# Tuning a nanobody against a Haloarchaeobius helix-turn-helix protein

The target is a helix-turn-helix domain-containing protein from Haloarchaeobius, possibly a single domain of it.

Target sequence: MSNEWDAETLFDVFERADARRILALTSVEELSAQALADRCNTSEATIYRRLDVLQDHDLVVEHDRVDEDGNHFKTYATNLDEVCFQLRDGGFTIDVTYRRDLVDEGL

Starting nanobody, numbered sequentially along the chain: QVQLVESGGGLVQAGGTLKLSCAASGSLSSLNVLAWYRQAPGKQRELVASIDDDDDTEYADSVKGRFTISKDNAENTLYLRMNSLKPEDTAVYYCKAIRIRGGNKDSYWGQGTQVTVSS

Here is the predicted structure of the unmutated complex.
């Protein structure tokens, strides 16, 4: 898995304040899209737009949960650990470090 | 299950216009978010534009003012009108749909259509 990102991708993903807020909120607890919409004072459709992009870049992970009534729903947690922006060899490089849960991702 | 089929791609000179279409096998009104993505050779796939079921639109900064996303629920078709095309817009363009059901989301992708902008 490559951790190197191009700069245009980084800026496109991180330019939106609610995308950054989602990452921050889900870094300390698992949250549903509904809970994120409430916390961000926005619609669920907007939250799913942000989550879709974040998931496409492996920045959030999705978990299946079941509520007290037996209803299935999804929660989200950040997979982003660190973004390093470096000037090396006459160019900028961006390295993204991912969190890993205790279960190997290949299983 | 929703099938998405893109069309309208092709070769165009810089400064030109193209209109992409994405035909859905089901009703567009049942889909909560519709989007266009693109992927240029050697680059990561990027969001170009999206529209939700309240007709709220969003665009990548690189295409704002040049591209317009729209949908026609009667025709079950999503559109991307691309004006003032640049060689940097050369990519495979993908249609994507998101359906939200009871706290779950399902994503559907089209197969892609090639857009090539010559200088």
């Amino acid at each position: 898995m490559s951790n190197e990102w191009d700069a245009e991708t980084l800026f496109d993903v991180f330019e939106r304040a609610d995308a950054r807020r989602i990452l921050a909120l889900t870094s300390v607890e698992e949250l549903s899209a509904q809970a994120l919409a409430d916390r961000c004072n926005t619609s669920e459709a907007t939250i799913y737009r942000r989550l879709d992009v974040l998931q496409d870049h492996d920045l959030v992970v999705e978990h299946d949960r079941v509520d007290e009534d037996g209803n299935h729903f999804k929660t989200y947690a950040t997979n982003l650990d660190e973004v390093c922006f470096q000037l090396r060899d006459g160019g900028f490089t961006i390295d993204v470090t991912y969190r890993r849960d205790l279960v190997d991702e290949g299983l | 299950q929703v099938q998405l089929v893109e069309s309208g791609g092709g070769l165009v000179q810089a400064g030109g216009t193209l209109k992409l279409s994405c035909a859905a096998s089901g009703s567009l009104s049942s889909l909560n978010v519709l989007a266009w993505y693109r992927q240029a050779p050697g680059k990561q796939r990027e969001l170009v534009a999206s529209i939700d079921d309240d007709d709220d639109t969003e665009y990548a900064d690189s295409v704002k003012g040049r591209f317009t996303i729209s949908k026609d629920n009667a025709e079950n078709t999503l559109y991307l009108r691309m004006n003032s095309l640049k060689p940097e817009d050369t990519a495979v363009y993908y249609c994507k749909a998101i359906r939200i059901r009871g706290g779950n989301k399902d994503s559907y992708w089209g197969q892609g259509t090639q857009v090539t902008v010559s200088s």

All structures and binding effects here are computed predictions, and none is a laboratory measurement.

1. The first variant is S50G, in the nanobody's CDR2, and predicted affinity holds about level. Ser50 hydrogen-bonds to Arg49, on a target helix, whereas glycine makes no lasting contact. The nanobody's Asp52 also stops packing on Arg49, and backbone hydrogen bonds from its Asp56 and Gly103 disappear. These losses cost little, which suggests that the serine hydroxyl is dispensable. With no gain, the starting design remains the parent sequence, the best so far and the base for the next swap.

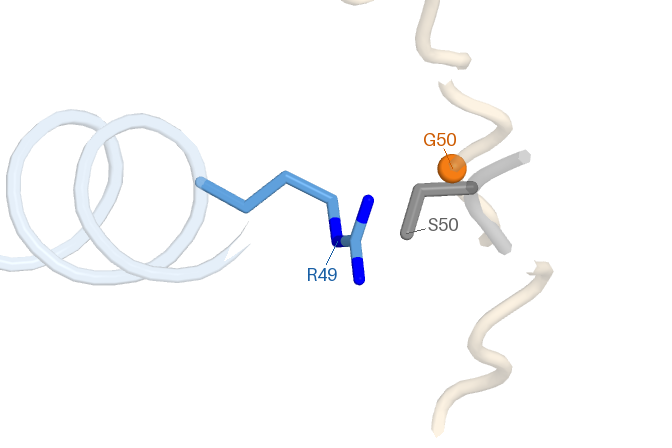
S50G beside the target's Arg49, with the old side chain in gray, the new one in orange and the target in blue. Each close-up shows one of several predicted models, with close polar atoms joined by dashes; a bond that most other predictions lack is treated as absent in the text.

2. With I98V, in CDR3, predicted affinity falls. Ile98 packs against the target's Asp52, and the valine variant has no dependable bound structure. Valine is just one carbon smaller, so this spot may need isoleucine's full reach. The parent sequence keeps Ile98.

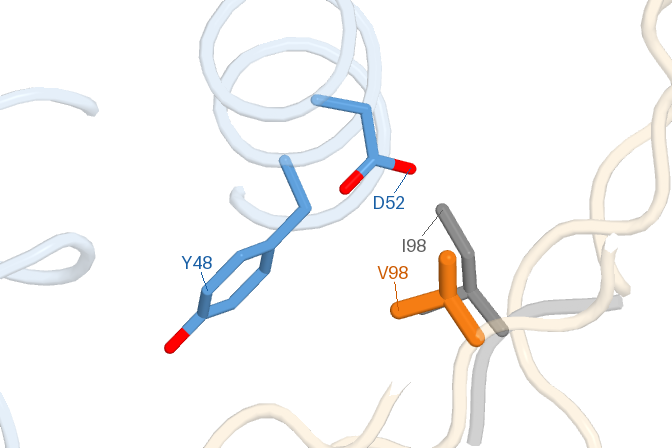
I98V with the target's Tyr48 and Asp52.

3. Pairing S50K in CDR2 with G103K in CDR3 makes predicted affinity fall. In the parent sequence, Ser50 hydrogen-bonds to the target's Arg49 and the Gly103 backbone to its Tyr48. How the variant would sit is unclear. Long, positive lysines could be awkward near the target's Arg49 and Lys74, but the blame cannot be assigned to either swap, and neither is kept.

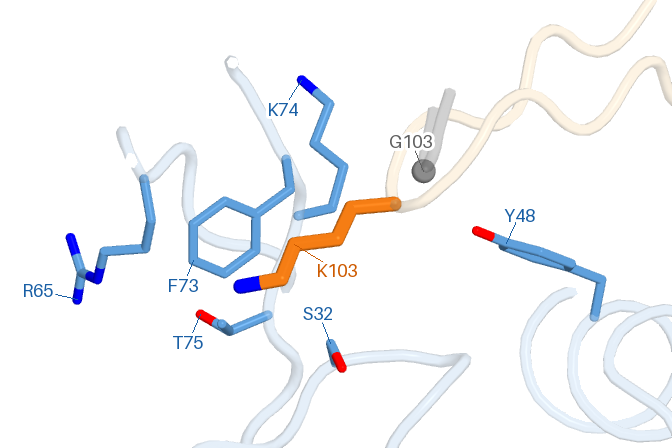
G103K overlaid on the parent sequence's pose, with target residues including Tyr48, Arg65, Phe73 and Lys74.

4. Next comes N104K, in CDR3, and predicted affinity falls. Asn104 rests against Lys74 on a target strand. No reliable arrangement emerges with lysine in its place, but repulsion between neighboring positive charges is a reasonable explanation. The swap is dropped.

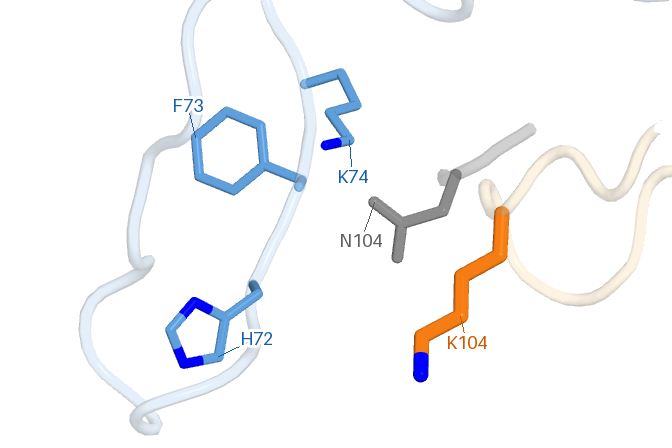
N104K with the target's His72, Phe73 and Lys74.

5. For S50R, the fall in predicted affinity is steep. The small CDR2 serine that hydrogen-bonds to the target's Arg49 becomes a bulky, positive residue, and the complex can no longer be modelled with confidence. Since glycine is tolerated here, crowding is a likely cause, perhaps compounded by placing one arginine against another. Ser50 stays.

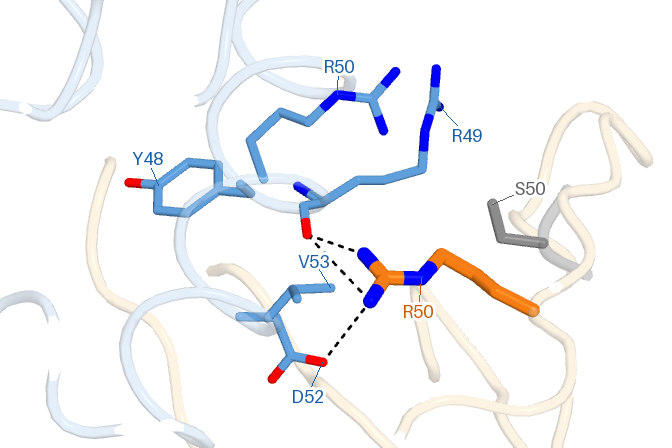
S50R with the target's Tyr48, Arg49, Arg50, Asp52 and Val53.

6. The CDR3 swap S107H makes predicted affinity rise. Ser107 only grazes the target's Asp52, and histidine has no consistent partner on the target. Elsewhere, the nanobody's Ile100 gains packing on the target's Glu44, its Gly103 loses the hydrogen bond to Tyr48, and its Glu46 approaches the like-charged Glu8. These mixed shifts do not clearly explain the gain, which may be indirect. His107 joins the parent sequence.

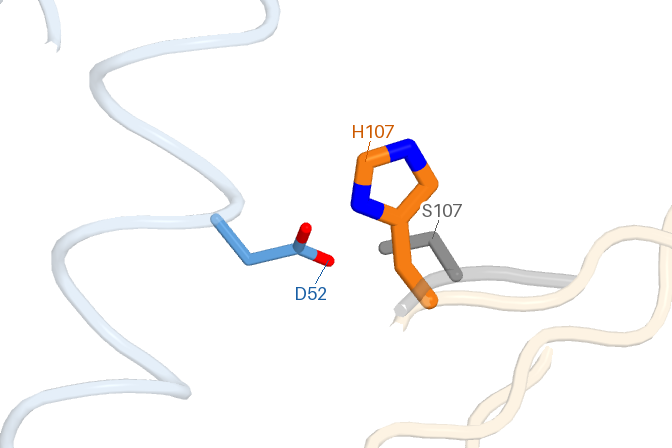
S107H and the target's Asp52.

7. Back in CDR2, S50D brings a large fall in predicted affinity. Ser50 now only brushes the target's Arg49, and the aspartate variant cannot be placed reliably. A negative charge might seem a natural match for arginine, but the nanobody already has Asp52, Asp56 and Glu58 in this region. With both aspartate and arginine faring badly, the position appears to favor something small and uncharged. The parent sequence is unchanged.

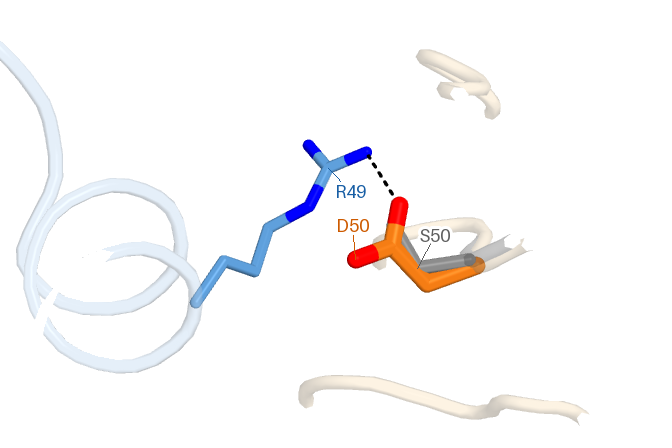
S50D and the target's Arg49.

8. Predicted affinity under I98Q falls sharply. At this stage the CDR3 isoleucine packs on both Tyr48 and Asp52 of the target, while glutamine yields no trustworthy complex. A flexible, polar side chain probably cannot reproduce that packing. Taken with the valine result, this suggests that both size and hydrophobic character matter, and Ile98 is retained.

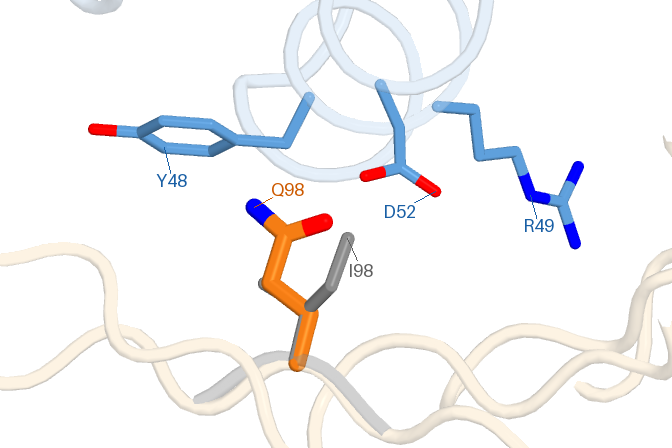
I98Q overlaid on the parent sequence's pose, with the target's Tyr48, Arg49 and Asp52.

9. When CDR3 takes N104D, predicted affinity rises. Asn104 packs on the target's Lys74 and hydrogen-bonds to the backbone of its His72. Aspartate gives up that bond but keeps the packing, forms a salt bridge with Lys74 and makes a backbone hydrogen bond to Tyr48. It also lies near the target's Glu62, a repulsion the gains apparently outweigh. Lysine loses ground at this position, so charge pairing with Lys74 is the likely reason. Asp104 is carried forward.

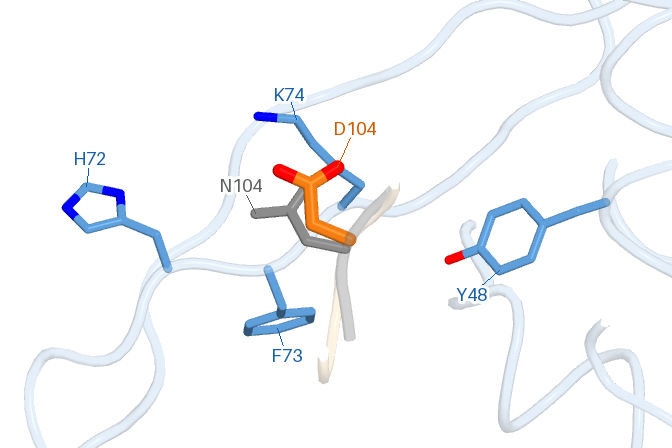
N104D with the target's Tyr48, His72, Phe73 and Lys74.

10. This variant combines E58Q in CDR2 with D104Q in CDR3, and predicted affinity falls a long way. Glu58 forms salt bridges with the target's Arg16, Arg49 and Arg50, while Asp104 pairs with its Lys74. Glutamine can hydrogen-bond but has no charge to sustain those bridges, which may be why no convincing binding mode appears. The separate costs are unknown, and both acids stay.

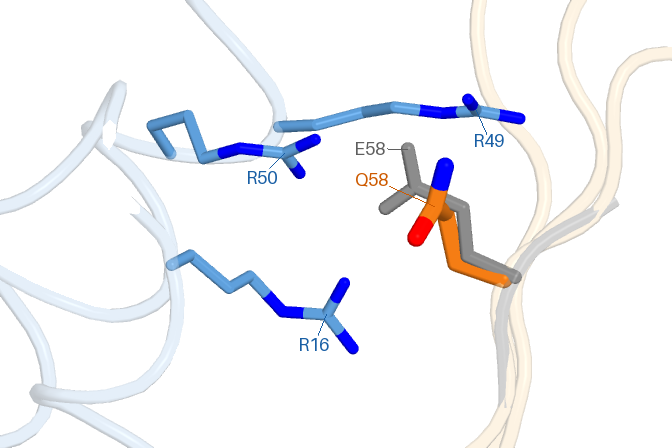
E58Q overlaid on the parent sequence's pose, with the target's Arg16, Arg49 and Arg50.

11. Together, S50T in CDR2 and K96G in CDR3 cause a heavy fall in predicted affinity. Ser50 is in light contact with the target's Arg49, and Lys96 packs on and forms a salt bridge with its Asp52. The variant's position on the target is uncertain. Glycine removes the side chain behind that bridge, and threonine's branch may crowd position 50, so either could be responsible. Both swaps are discarded.

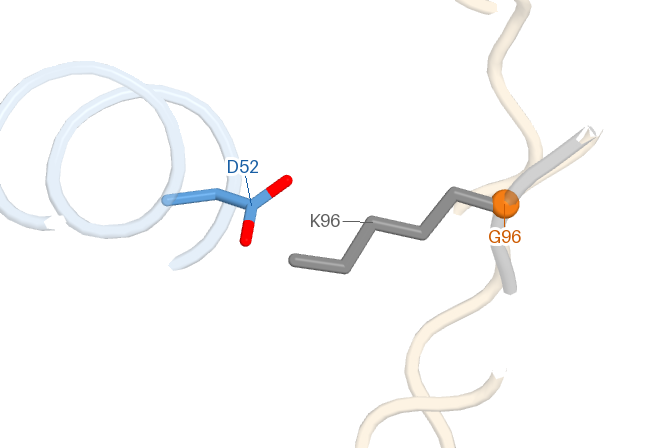
K96G overlaid on the parent sequence's pose, with the target's Asp52.

12. With V33I in CDR1 and T57I in CDR2, predicted affinity rises. Val33 packs on the target's Ala45 and Arg49, and the longer isoleucine reaches Tyr48 as well. Position 57 only skims Arg49 before and after. Meanwhile, the nanobody's Ile98 loses its packing on Tyr48 and Ile100 its packing on Glu44, while framework Gln44 gains packing on the target's Thr9 and Asp61 moves away from the like-charged Asp12. Fuller coverage of the helix by Ile33 is a plausible explanation, though no variant separates the swaps. Both enter the parent sequence.

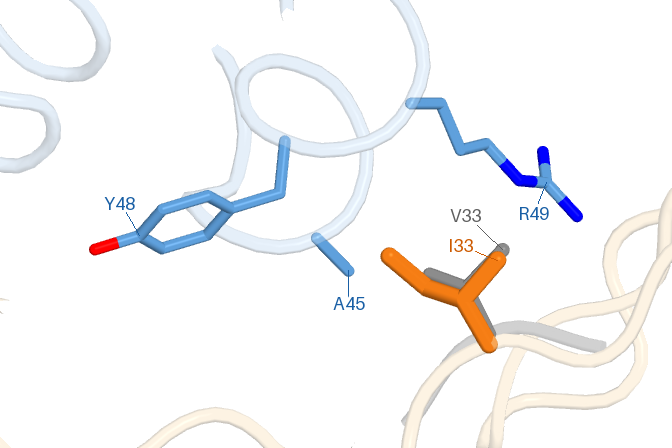
V33I with the target's Ala45, Tyr48 and Arg49.

13. The nanobody's own Asp52, in CDR2, is next, and with D52Q predicted affinity falls markedly. The aspartate packs against the target's Arg49, with which it also forms a salt bridge in the starting design. Glutamine leaves the bound structure unresolved. It is longer and neutral, so a poorer fit, the missing charge or both may be at work. The aspartate remains.

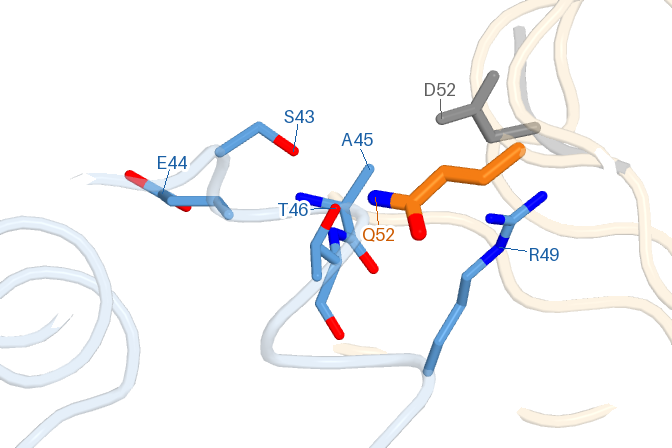
D52Q overlaid on the parent sequence's pose, with the target's Ser43, Glu44, Ala45, Thr46 and Arg49.

14. On introducing G103E in CDR3, predicted affinity falls. Gly103 now makes a backbone-to-backbone hydrogen bond with the target's Lys74. Glutamate preserves it, adds a hydrogen bond to Ser32 and packs on Gln34 and Phe73. Next door, the nanobody's Asp104 loses its backbone bond to Tyr48, although it also escapes Glu62. The added contacts do not account for the decline, and the loop may simply need glycine's flexibility. The parent sequence keeps Gly103.

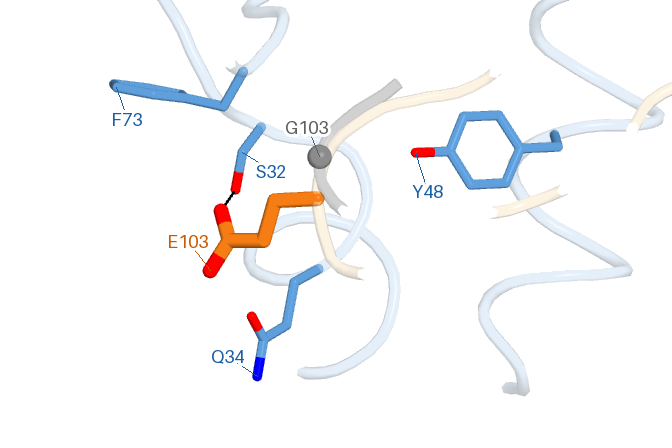
G103E with the target's Ser32, Gln34, Tyr48 and Phe73.

15. The CDR3 swaps G102P and K105R arrive together, and predicted affinity rises. Gly102 just reaches the target's His72, and proline has no persistent contact, though it may stiffen the loop. Lys105 packs on the target's Tyr48, hydrogen-bonds to Gln55 and Tyr76, and forms a salt bridge with Glu62. Arginine keeps the Tyr48 packing and Gln55 bond, trading the rest for a hydrogen bond to the Tyr48 backbone and a salt bridge with the target's Asp52. The framework shifts too, with Gln44 bonding to the backbone of the target's Asp56 and Leu47 leaving Val53. Arginine's broad charged tip seems well suited to this helix, but proline may share the credit. Both are kept.

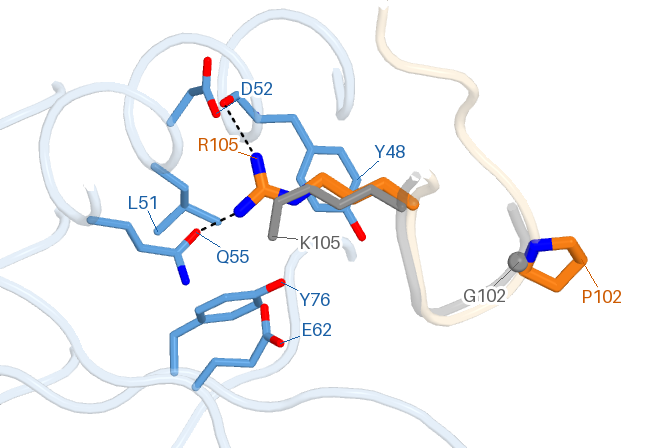
K105R and G102P with the target's Tyr48, Leu51, Asp52, Gln55, Glu62 and Tyr76.

16. After R99K, in CDR3, predicted affinity is essentially unchanged. Neither side chain engages the target steadily, and the swap preserves the positive charge. The nanobody's Leu47 regains its packing on the target's Val53 without evident benefit, so the parent sequence keeps Arg99.

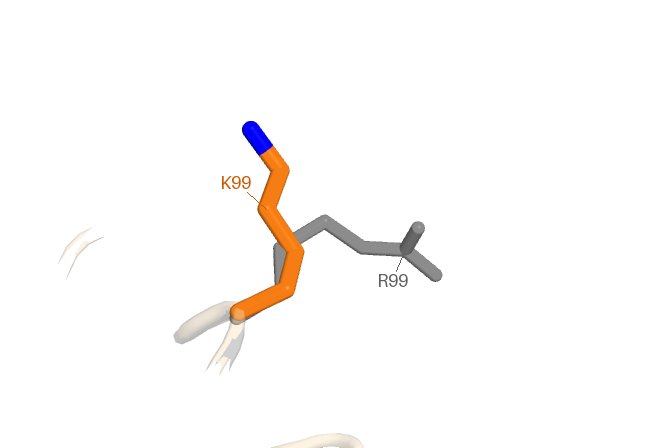
R99K, with no target residue near enough to be drawn.

The best design overall is variant 15, which carries V33I, T57I, G102P, N104D, K105R and S107H. Its predicted affinity is far above the starting design's, although confidence in the modelled interface is only moderate.

Final sequence: QVQLVESGGGLVQAGGTLKLSCAASGSLSSLNILAWYRQAPGKQRELVASIDDDDDIEYADSVKGRFTISKDNAENTLYLRMNSLKPEDTAVYYCKAIRIRPGDRDHYWGQGTQVTVSS

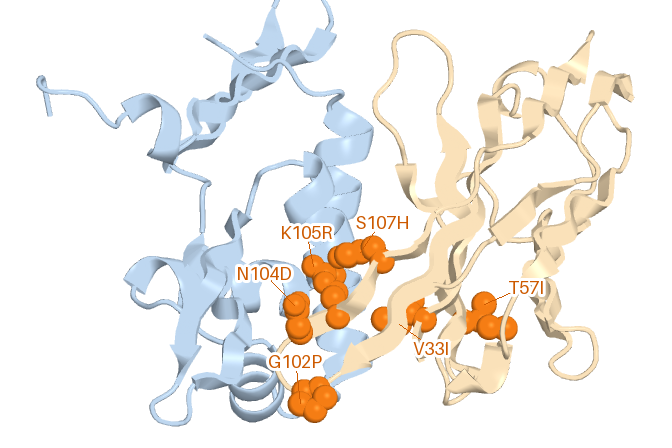
The final complex, with the target in pale blue, the nanobody in pale orange and the side chains that differ from the start as orange spheres.

The predictions favor a binder that grips the target helix running from Glu44 to Gln55 and matches its charges locally. The target's Arg49, Arg50 and Arg16 call for acids, supplied by the nanobody's Asp52, Asp56 and Glu58, with a small, uncharged residue at position 50. The target's Asp52 calls for bases, here Lys96 and Arg105. Around the target's Ala45 and Tyr48, hydrophobic side chains such as Ile33 and Ile100 provide the packing. Isoleucine is also preferred at nanobody position 98, even though it is not among the final design's main contacts. On the target's strand, Lys74 is best met by Asp104 and the backbone of Gly103.

The same predictions argue against bulk or charge at nanobody position 50, valine or glutamine at 98, glutamate at 103, lysine at 104, and neutralizing the acids that face the target's arginines. Extra contacts alone do not ensure higher predicted affinity, so each needs weighing against what its neighbors lose.